# Minibinder edits against a DUF2835 family protein

The target is a DUF2835 family protein from Halomonadaceae.

Target sequence: MAGESVIVDVVIHRDDWLRVYEGTAWRVWVRARDGRSVVFPARILQPWMEHEGVFGSFMIHYDGEGKFHSVEKIGDVPRDTPPSPIG

Starting binder sequence: GPVRLESEEDLLRFLSSKEGARLAARVLRRADGIEVYDSPEEAERARALLRAFERNPRLRRFVERVLEERGLLDPPQ

Predicted structure:
Amino acid sequence: MAGESVIVDVVIHRDDWLRVYEGTAWRVWVRARDGRSVVFPARILQPWMEHEGVFGSFMIHYDGEGKFHSVEKIGDVPRDTPPSPIG
Amino acid sequence: GPVRLESEEDLLRFLSSKEGARLAARVLRRADGIEVYDSPEEAERARALLRAFERNPRLRRFVERVLEERGLLDPPQ
Repeated sequence: MAGESVIVDVVIHRDDWLRVYEGTAWRVWVRARDGRSVVFPARILQPWMEHEGVFGSFMIHYDGEGKFHSVEKIGDVPRDTPPSPIG
Repeated sequence: GPVRLESEEDLLRFLSSKEGARLAARVLRRADGIEVYDSPEEAERARALLRAFERNPRLRRFVERVLEERGLLDPPQ
């Protein structure tokens, strides 16, 4: 069965990412390019964590039950993208 | 400062409804999944619940226990 996918533009600054490390905030809340509100575990973006945070456009693949399959960075985050809430 | 009993009471009233309990369970679930909300209003309510639980960890733990007892939330491992 074909899986589902969404494209999200993510900006998570270092201070917000530290909250993930502390375990008090672990979900990223973002509006996908198709207009839906998407919530995903911040840790799936760990491979792209840099000193200043996580920045990029990502394609997230998952199934109809919401199970995470894979994620890939597809490009740089668009200019003026607001920070992605974490909680 | 003073505790807003009406605010906490309103939250508990919402959580006693089927809709509220389901939404709270989604917010409190520790699953590794992707959640998609087609309704911006439902997503806003979900995020508001999360903020309320973050501000009041005691309330969060109480709600977790209630939902676990009702079979709506798995206990922690």

All structures and binding effects here were computed, and none has been checked by experiment.

## Step 1: A46L, L50M and E54P

These edits fell in binder helix 3. A46 rested on target W29, L50 lay against target R27, W29 and G87, and E54 grazed target T24 and G87.

Relative to the starting design, the variant reduced predicted binding. It could not be placed reliably on the target. Proline may have disrupted the helix, or leucine may have crowded the target tryptophan, but the effects could not be separated.

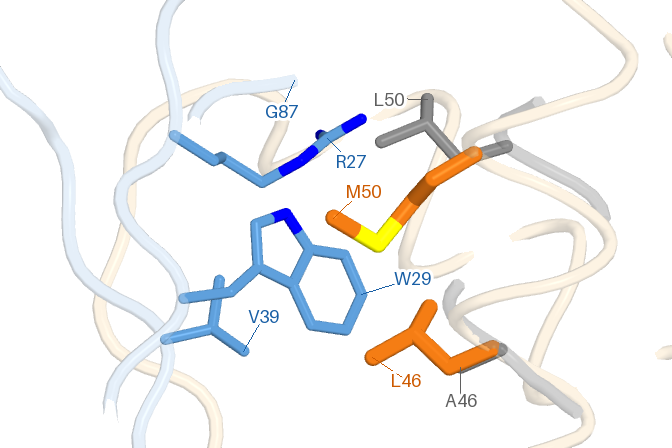
Binder edits L50M and A46L are overlaid on the earlier pose beside target R27, W29, V39 and G87, with old side chains gray, new ones orange and target residues blue. Only one of the repeated predictions is pictured each time, with dashes for its possible hydrogen bonds; a bond that most other predictions lack is treated as absent in the text.

## Step 2: V36L and Y37R

Both positions lay in the binder's strand. V36 contacted target R36 and Y62, while Y37 made a backbone hydrogen bond with target S37 and leaned on target V39.

For predicted binding, the pair was very harmful, and no dependable pose emerged. Arginine may have suited the nonpolar surface around target V39 poorly, though the bulkier leucine could also have disturbed the strand's fit.

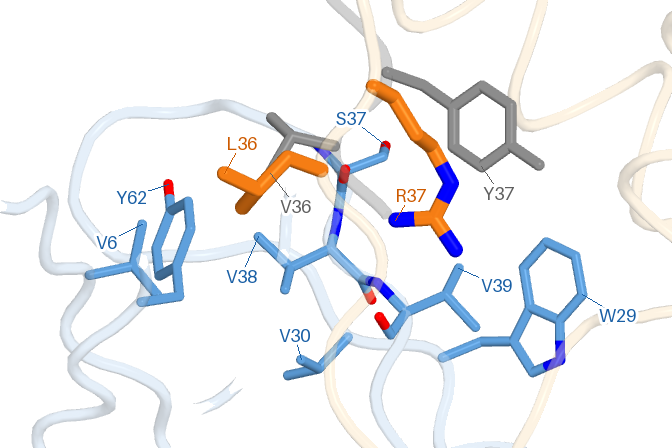
V36L and Y37R are overlaid on the earlier pose, with target residues including W29, S37, V39 and Y62.

## Step 3: A31Y

Binder A31, in the loop before the strand, only brushed target W26.

A31Y brought a gain in predicted affinity and became the running best. The tyrosine itself barely reached W26, but binder Y37 now packed on target W29, and binder P40 on target R31. Any benefit was probably indirect, perhaps a small adjustment in how the binder sat.

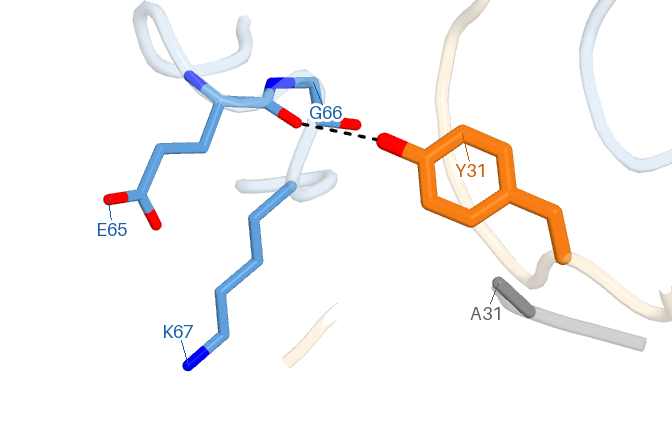
A31Y is shown with target E65, G66 and K67.

## Step 4: F14L

F14, in binder helix 1, had no lasting contact with the target.

Put simply, F14L left the binder predicted to stick about as tightly as before, and it was not kept. Leucine also stayed off the interface. Binder R30 gained a hydrogen bond to the backbone of target E65, while the packing gained in step 3 disappeared, so these changes may have balanced out.

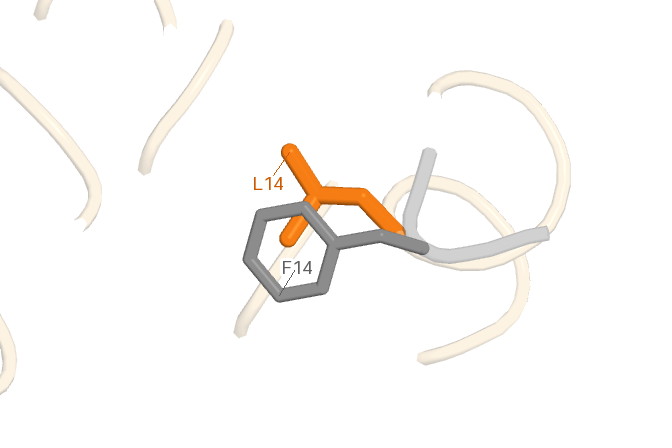
F14L is shown with the old binder overlaid on the new pose and no target residue near enough to draw.

## Step 5: R30Y and Y37M

R30, in binder helix 2, lay against target W26. Binder Y37 covered target W29 and V39 and paired through its backbone with target S37.

In the model, these edits seemed to hurt binding badly, leaving the binder's placement uncertain. Losing the ring at 37 could have weakened its packing, but the loss of arginine at 30 was an equally plausible cause.

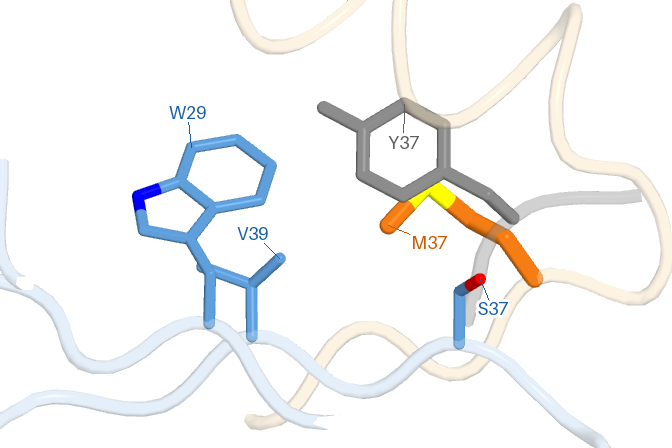
Y37M is shown with target W29, S37 and V39.

## Step 6: D38E

Binder D38, in the loop just after the strand, made no consistent target contact.

Modelled in complex with the target, D38E was seemingly a weaker binder. The longer glutamate nevertheless formed a salt bridge with target R36, so the contacts did not explain the decline. In general, an exposed ion pair may return little once the costs of displacing water and ordering flexible side chains are paid.

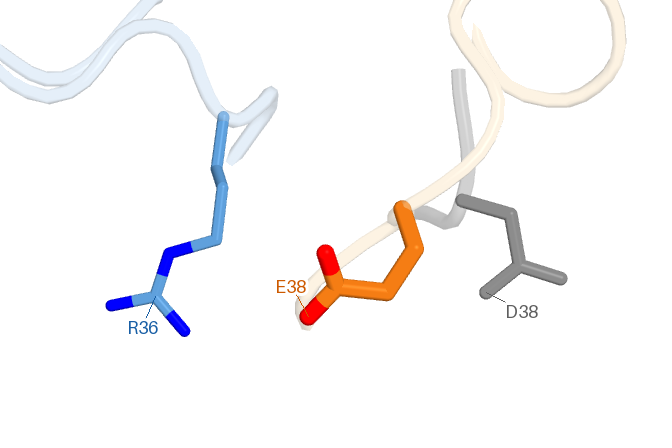
D38E is shown with target R36.

## Step 7: R30V

This edit changed binder R30 alone, which still rested on target W26.

Relative to the running best, R30V reduced predicted binding. Valine only grazed target E65, and binder Y37 and P40 lost their packing on target W29 and R31, respectively. The short, branched side chain probably lacked arginine's reach, and it is also less suited to a helix.

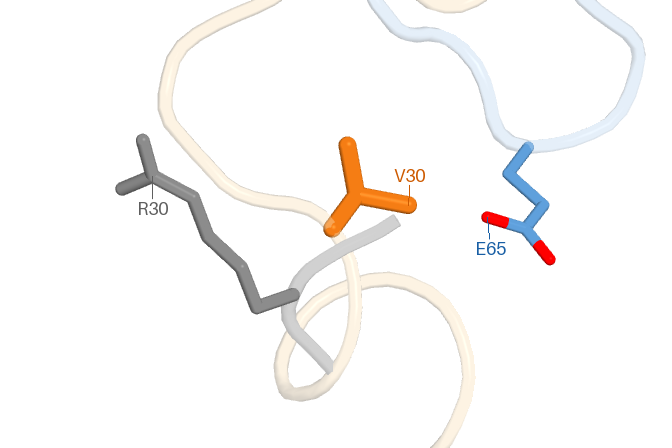
R30V is shown near target E65, with the old binder overlaid on the new pose.

## Step 8: P40E and E54D

These edits lay toward opposite ends of binder helix 3. P40 packed on target R31, and E54 had no persistent contact in the running best.

For predicted binding, the pair was beneficial, and both edits were carried forward. Binder E40 formed a salt bridge with target R31, while binder D54 formed one with target R27 and packed on target W26. Acids facing these arginines plausibly secured both ends of the helix, although neither edit was tested alone.

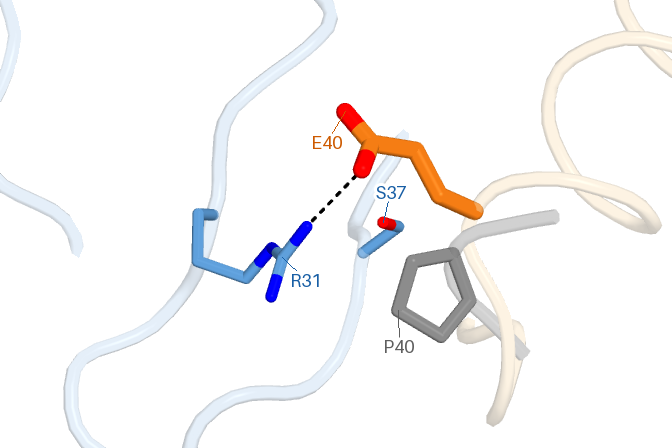
P40E is shown with target R31 and S37.

## Step 9: E35K and R47H

In the binder's strand, E35 made a backbone hydrogen bond with target V39. R47, in helix 3, lay on target W29 and hydrogen-bonded to the backbone of target I86.

The variant's predicted affinity was about level with the running best, which stayed in place. Lysine kept the backbone pairing and added packing on V39. Histidine contacted W29 and V39 and hydrogen-bonded to target S37 instead of I86. Elsewhere, binder I34 and V36 gained packing, but binder Y37 left W29 and binder R30 lost a hydrogen bond to target G64. Gains and losses may have cancelled.

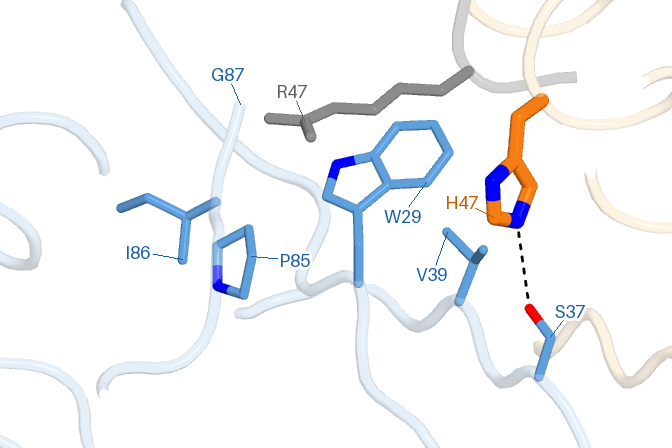
R47H is shown with target W29, S37, V39, P85, I86 and G87.

## Step 10: A43L

A43, in binder helix 3, lightly touched target W29 and S37.

Put simply, A43L was predicted to make the binder stick far less tightly. Leucine packed on both residues, and some other contacts appeared, but binder R30 lost its hold on the target's G64–G66 loop. The larger side chain may have acted as a wedge, gaining local contact at the expense of the overall fit.

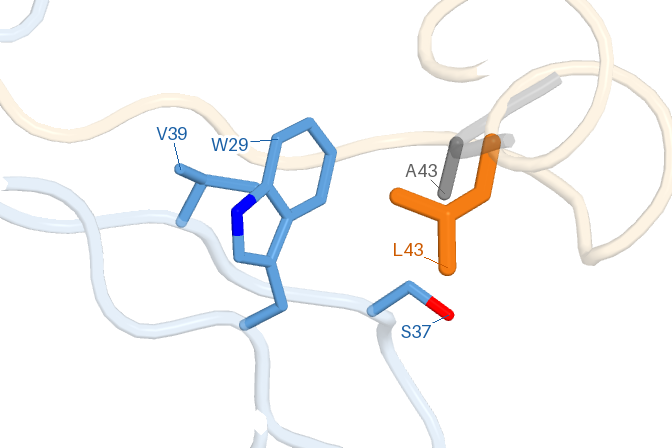
A43L is shown with target W29, S37 and V39.

## Step 11: D32A, E35P and E40R

Binder loop residue D32 skimmed target P41 and R43. Binder E35 paired through its backbone with target V39, and binder E40 formed the salt bridge with target R31.

These edits seemed to hurt predicted binding severely, and the model found no trustworthy arrangement. Proline lacks the amide hydrogen used in strand pairing, and arginine at 40 would face another positive charge. Either could have been responsible, as could removing the acid near target R43.

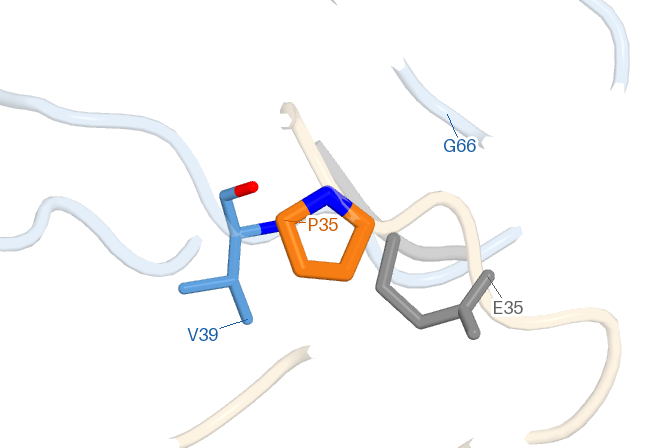
E35P is shown with target V39 and G66.

## Step 12: Y31A

This edit restored the original alanine at binder position 31, where tyrosine now hydrogen-bonded to target R27 through its backbone.

In the modelled complex, Y31A was seemingly no different as a binder, and Y31 was retained. Alanine made the same bond, which needed no ring. Whatever tyrosine contributed in step 3 appeared dispensable by this stage, possibly because the step 8 edits had steadied the pose.

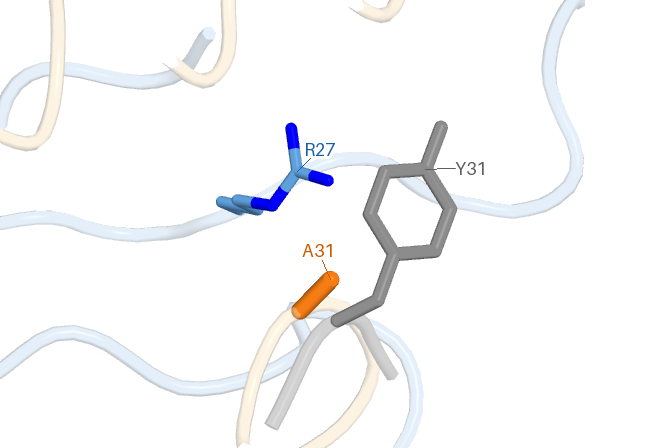
Y31A is shown with target R27.

## Step 13: L50E

L50, in binder helix 3, packed against target R27 and W29.

Compared with the running best, L50E sharply reduced predicted binding. Glutamate formed a salt bridge with R27 and a hydrogen bond to W29, and binder I34 and V36 gained packing, but binder R30 left the target's G64–G66 loop. The polar bonds probably could not repay the loss of nonpolar cover on the tryptophan and the cost of partly burying a charge.

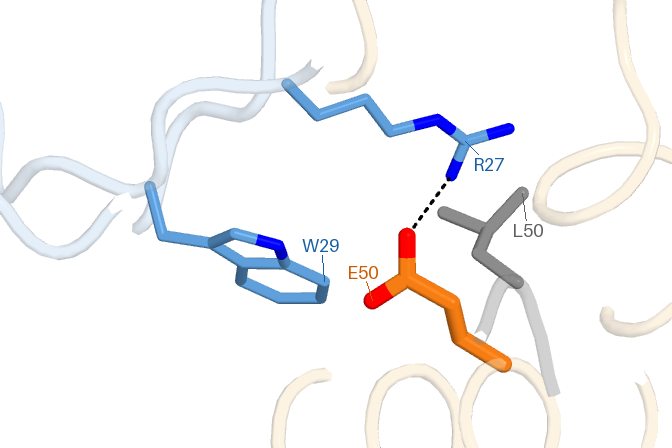
L50E is shown with target R27 and W29.

## Step 14: F14L, S16A and Y37F

F14 and S16, in binder helix 1, had no regular target contacts. Binder Y37 rested on target W29 and paired through its backbone with target S37.

For predicted binding, the combination was beneficial, and all three edits entered the running best. L14 and A16 remained off the interface. F37 kept the backbone bond and packed on target W29, S37 and V39, while binder I34 gained contact with target I60. Removing the hydroxyl may have let the ring settle more fully. F14L had been neutral in an earlier design, but Y37F was never isolated, and A16 might have stabilized its helix.

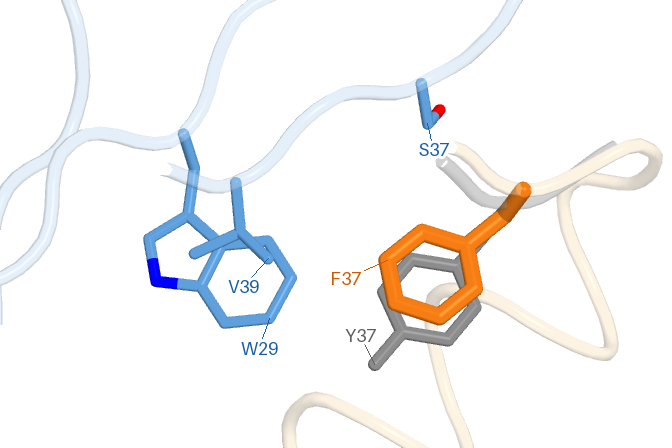
Y37F is shown with target W29, S37 and V39.

## Step 15: F37Q

Binder F37 spanned target W29, S37 and V39, with its backbone bonded to S37.

F37Q gave a loss of predicted affinity. Glutamine preserved the backbone bond but none of the packing, and a new contact between binder D38 and target R36 did not compensate. This suggested that the ring contributed beyond strand pairing, consistent with the poor results for the variants carrying arginine or methionine here.

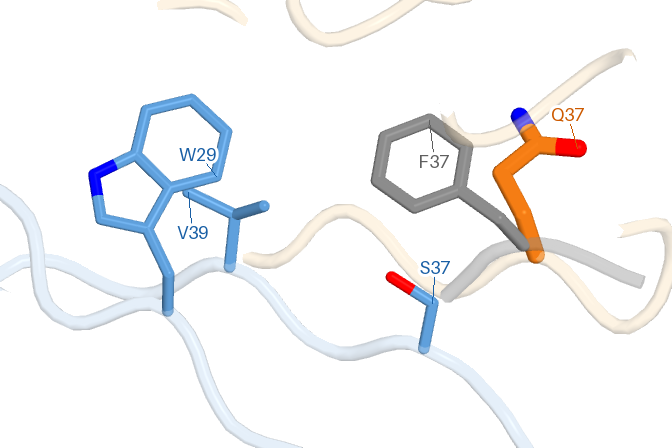
F37Q is shown with target W29, S37 and V39.

## Step 16: Y31D, I34M and L50M

Binder Y31 bonded through its backbone to target R27, and binder L50 packed on target R27 and W29. Binder loop residue I34 nestled among target F40, P41, I60, Y62 and F68, with a backbone bond to target G66.

Put simply, this variant was predicted to stick much less tightly. The pose shifted and D31 made no stable contact. M34 kept most of its neighbors but lost P41, while M50 traded R27 for target G87. Binder R30 left the G64–G66 loop, and binder R29 approached the like-charged target R27. Flexible methionines may have positioned the binder less well, although the aspartate could also have driven the shift.

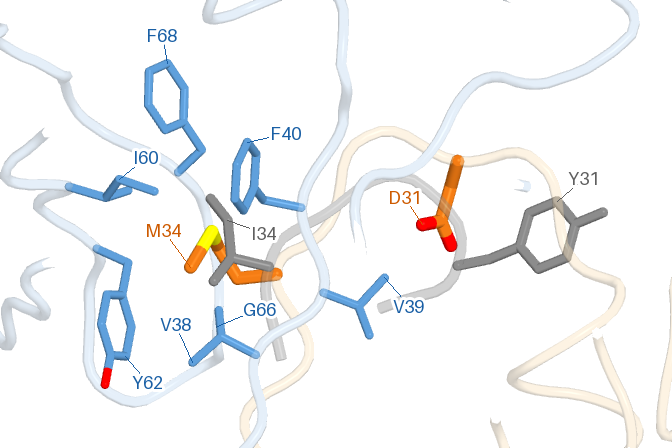
I34M and Y31D are shown with target residues including F40, I60, Y62, G66 and F68.

## Step 17: E35I

E35, in the binder's strand, engaged target V39 only through a backbone hydrogen bond.

E35I seemed to help binding in the model and was kept. Isoleucine retained the bond and added side-chain packing on V39. Lysine had also packed there in step 9, alongside R47H, without a net gain. Isoleucine's nonpolar surface and strong preference for strands may have made the difference.

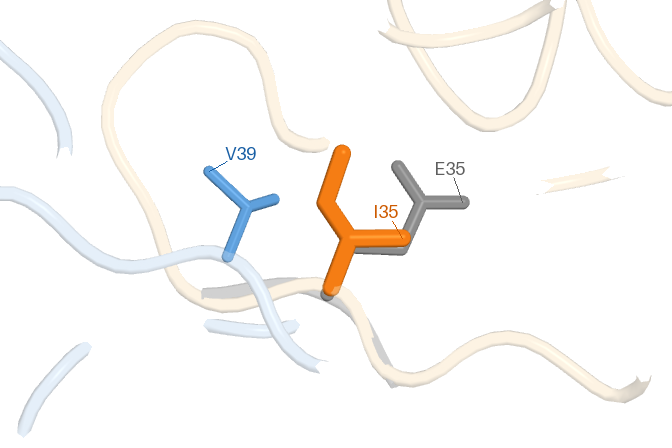
E35I is shown with target V39.

## The resulting design

The step 17 variant was the best overall, with a confidently modelled interface and far better predicted binding than the start. It carried F14L, S16A, A31Y, E35I, Y37F, P40E and E54D.

Final binder sequence: GPVRLESEEDLLRLLASKEGARLAARVLRRYDGIIVFDSEEEAERARALLRAFDRNPRLRRFVERVLEERGLLDPPQ

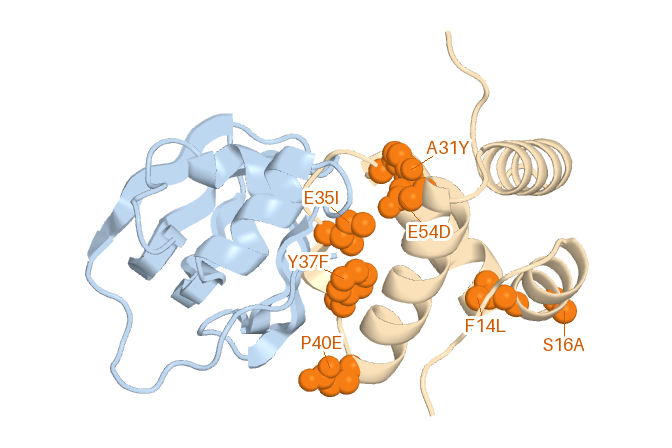
The whole final complex shows the target in pale blue and the binder in pale orange, with side chains that differ from the start as orange spheres.

## What this target wants from a binder

The predictions favored a binder strand paired with target S37 and V39, with a branched nonpolar side chain at binder position 35 and an aromatic ring at 37. Just before it, binder I34 occupied the hydrophobic patch formed by target F40, I60, Y62 and F68, though it was never varied alone.

Around target W29, the models favored leucine at binder position 50 and a small residue at 43. Acids at binder positions 40 and 54, tested as a pair, complemented target R31 and R27. Arginine at binder position 30 reached the target's G64–G66 loop, a contact lost in several weaker variants.

The predictions argued against glutamine at 37, bulk at 43, an acid at 50 and valine at 30. Proline in the strand or within helix 3, and a positive charge facing target R31, were suspect but appeared only among other edits. Extra salt bridges did not by themselves improve predicted binding, and the favored designs kept the strand pairing and nonpolar packing intact.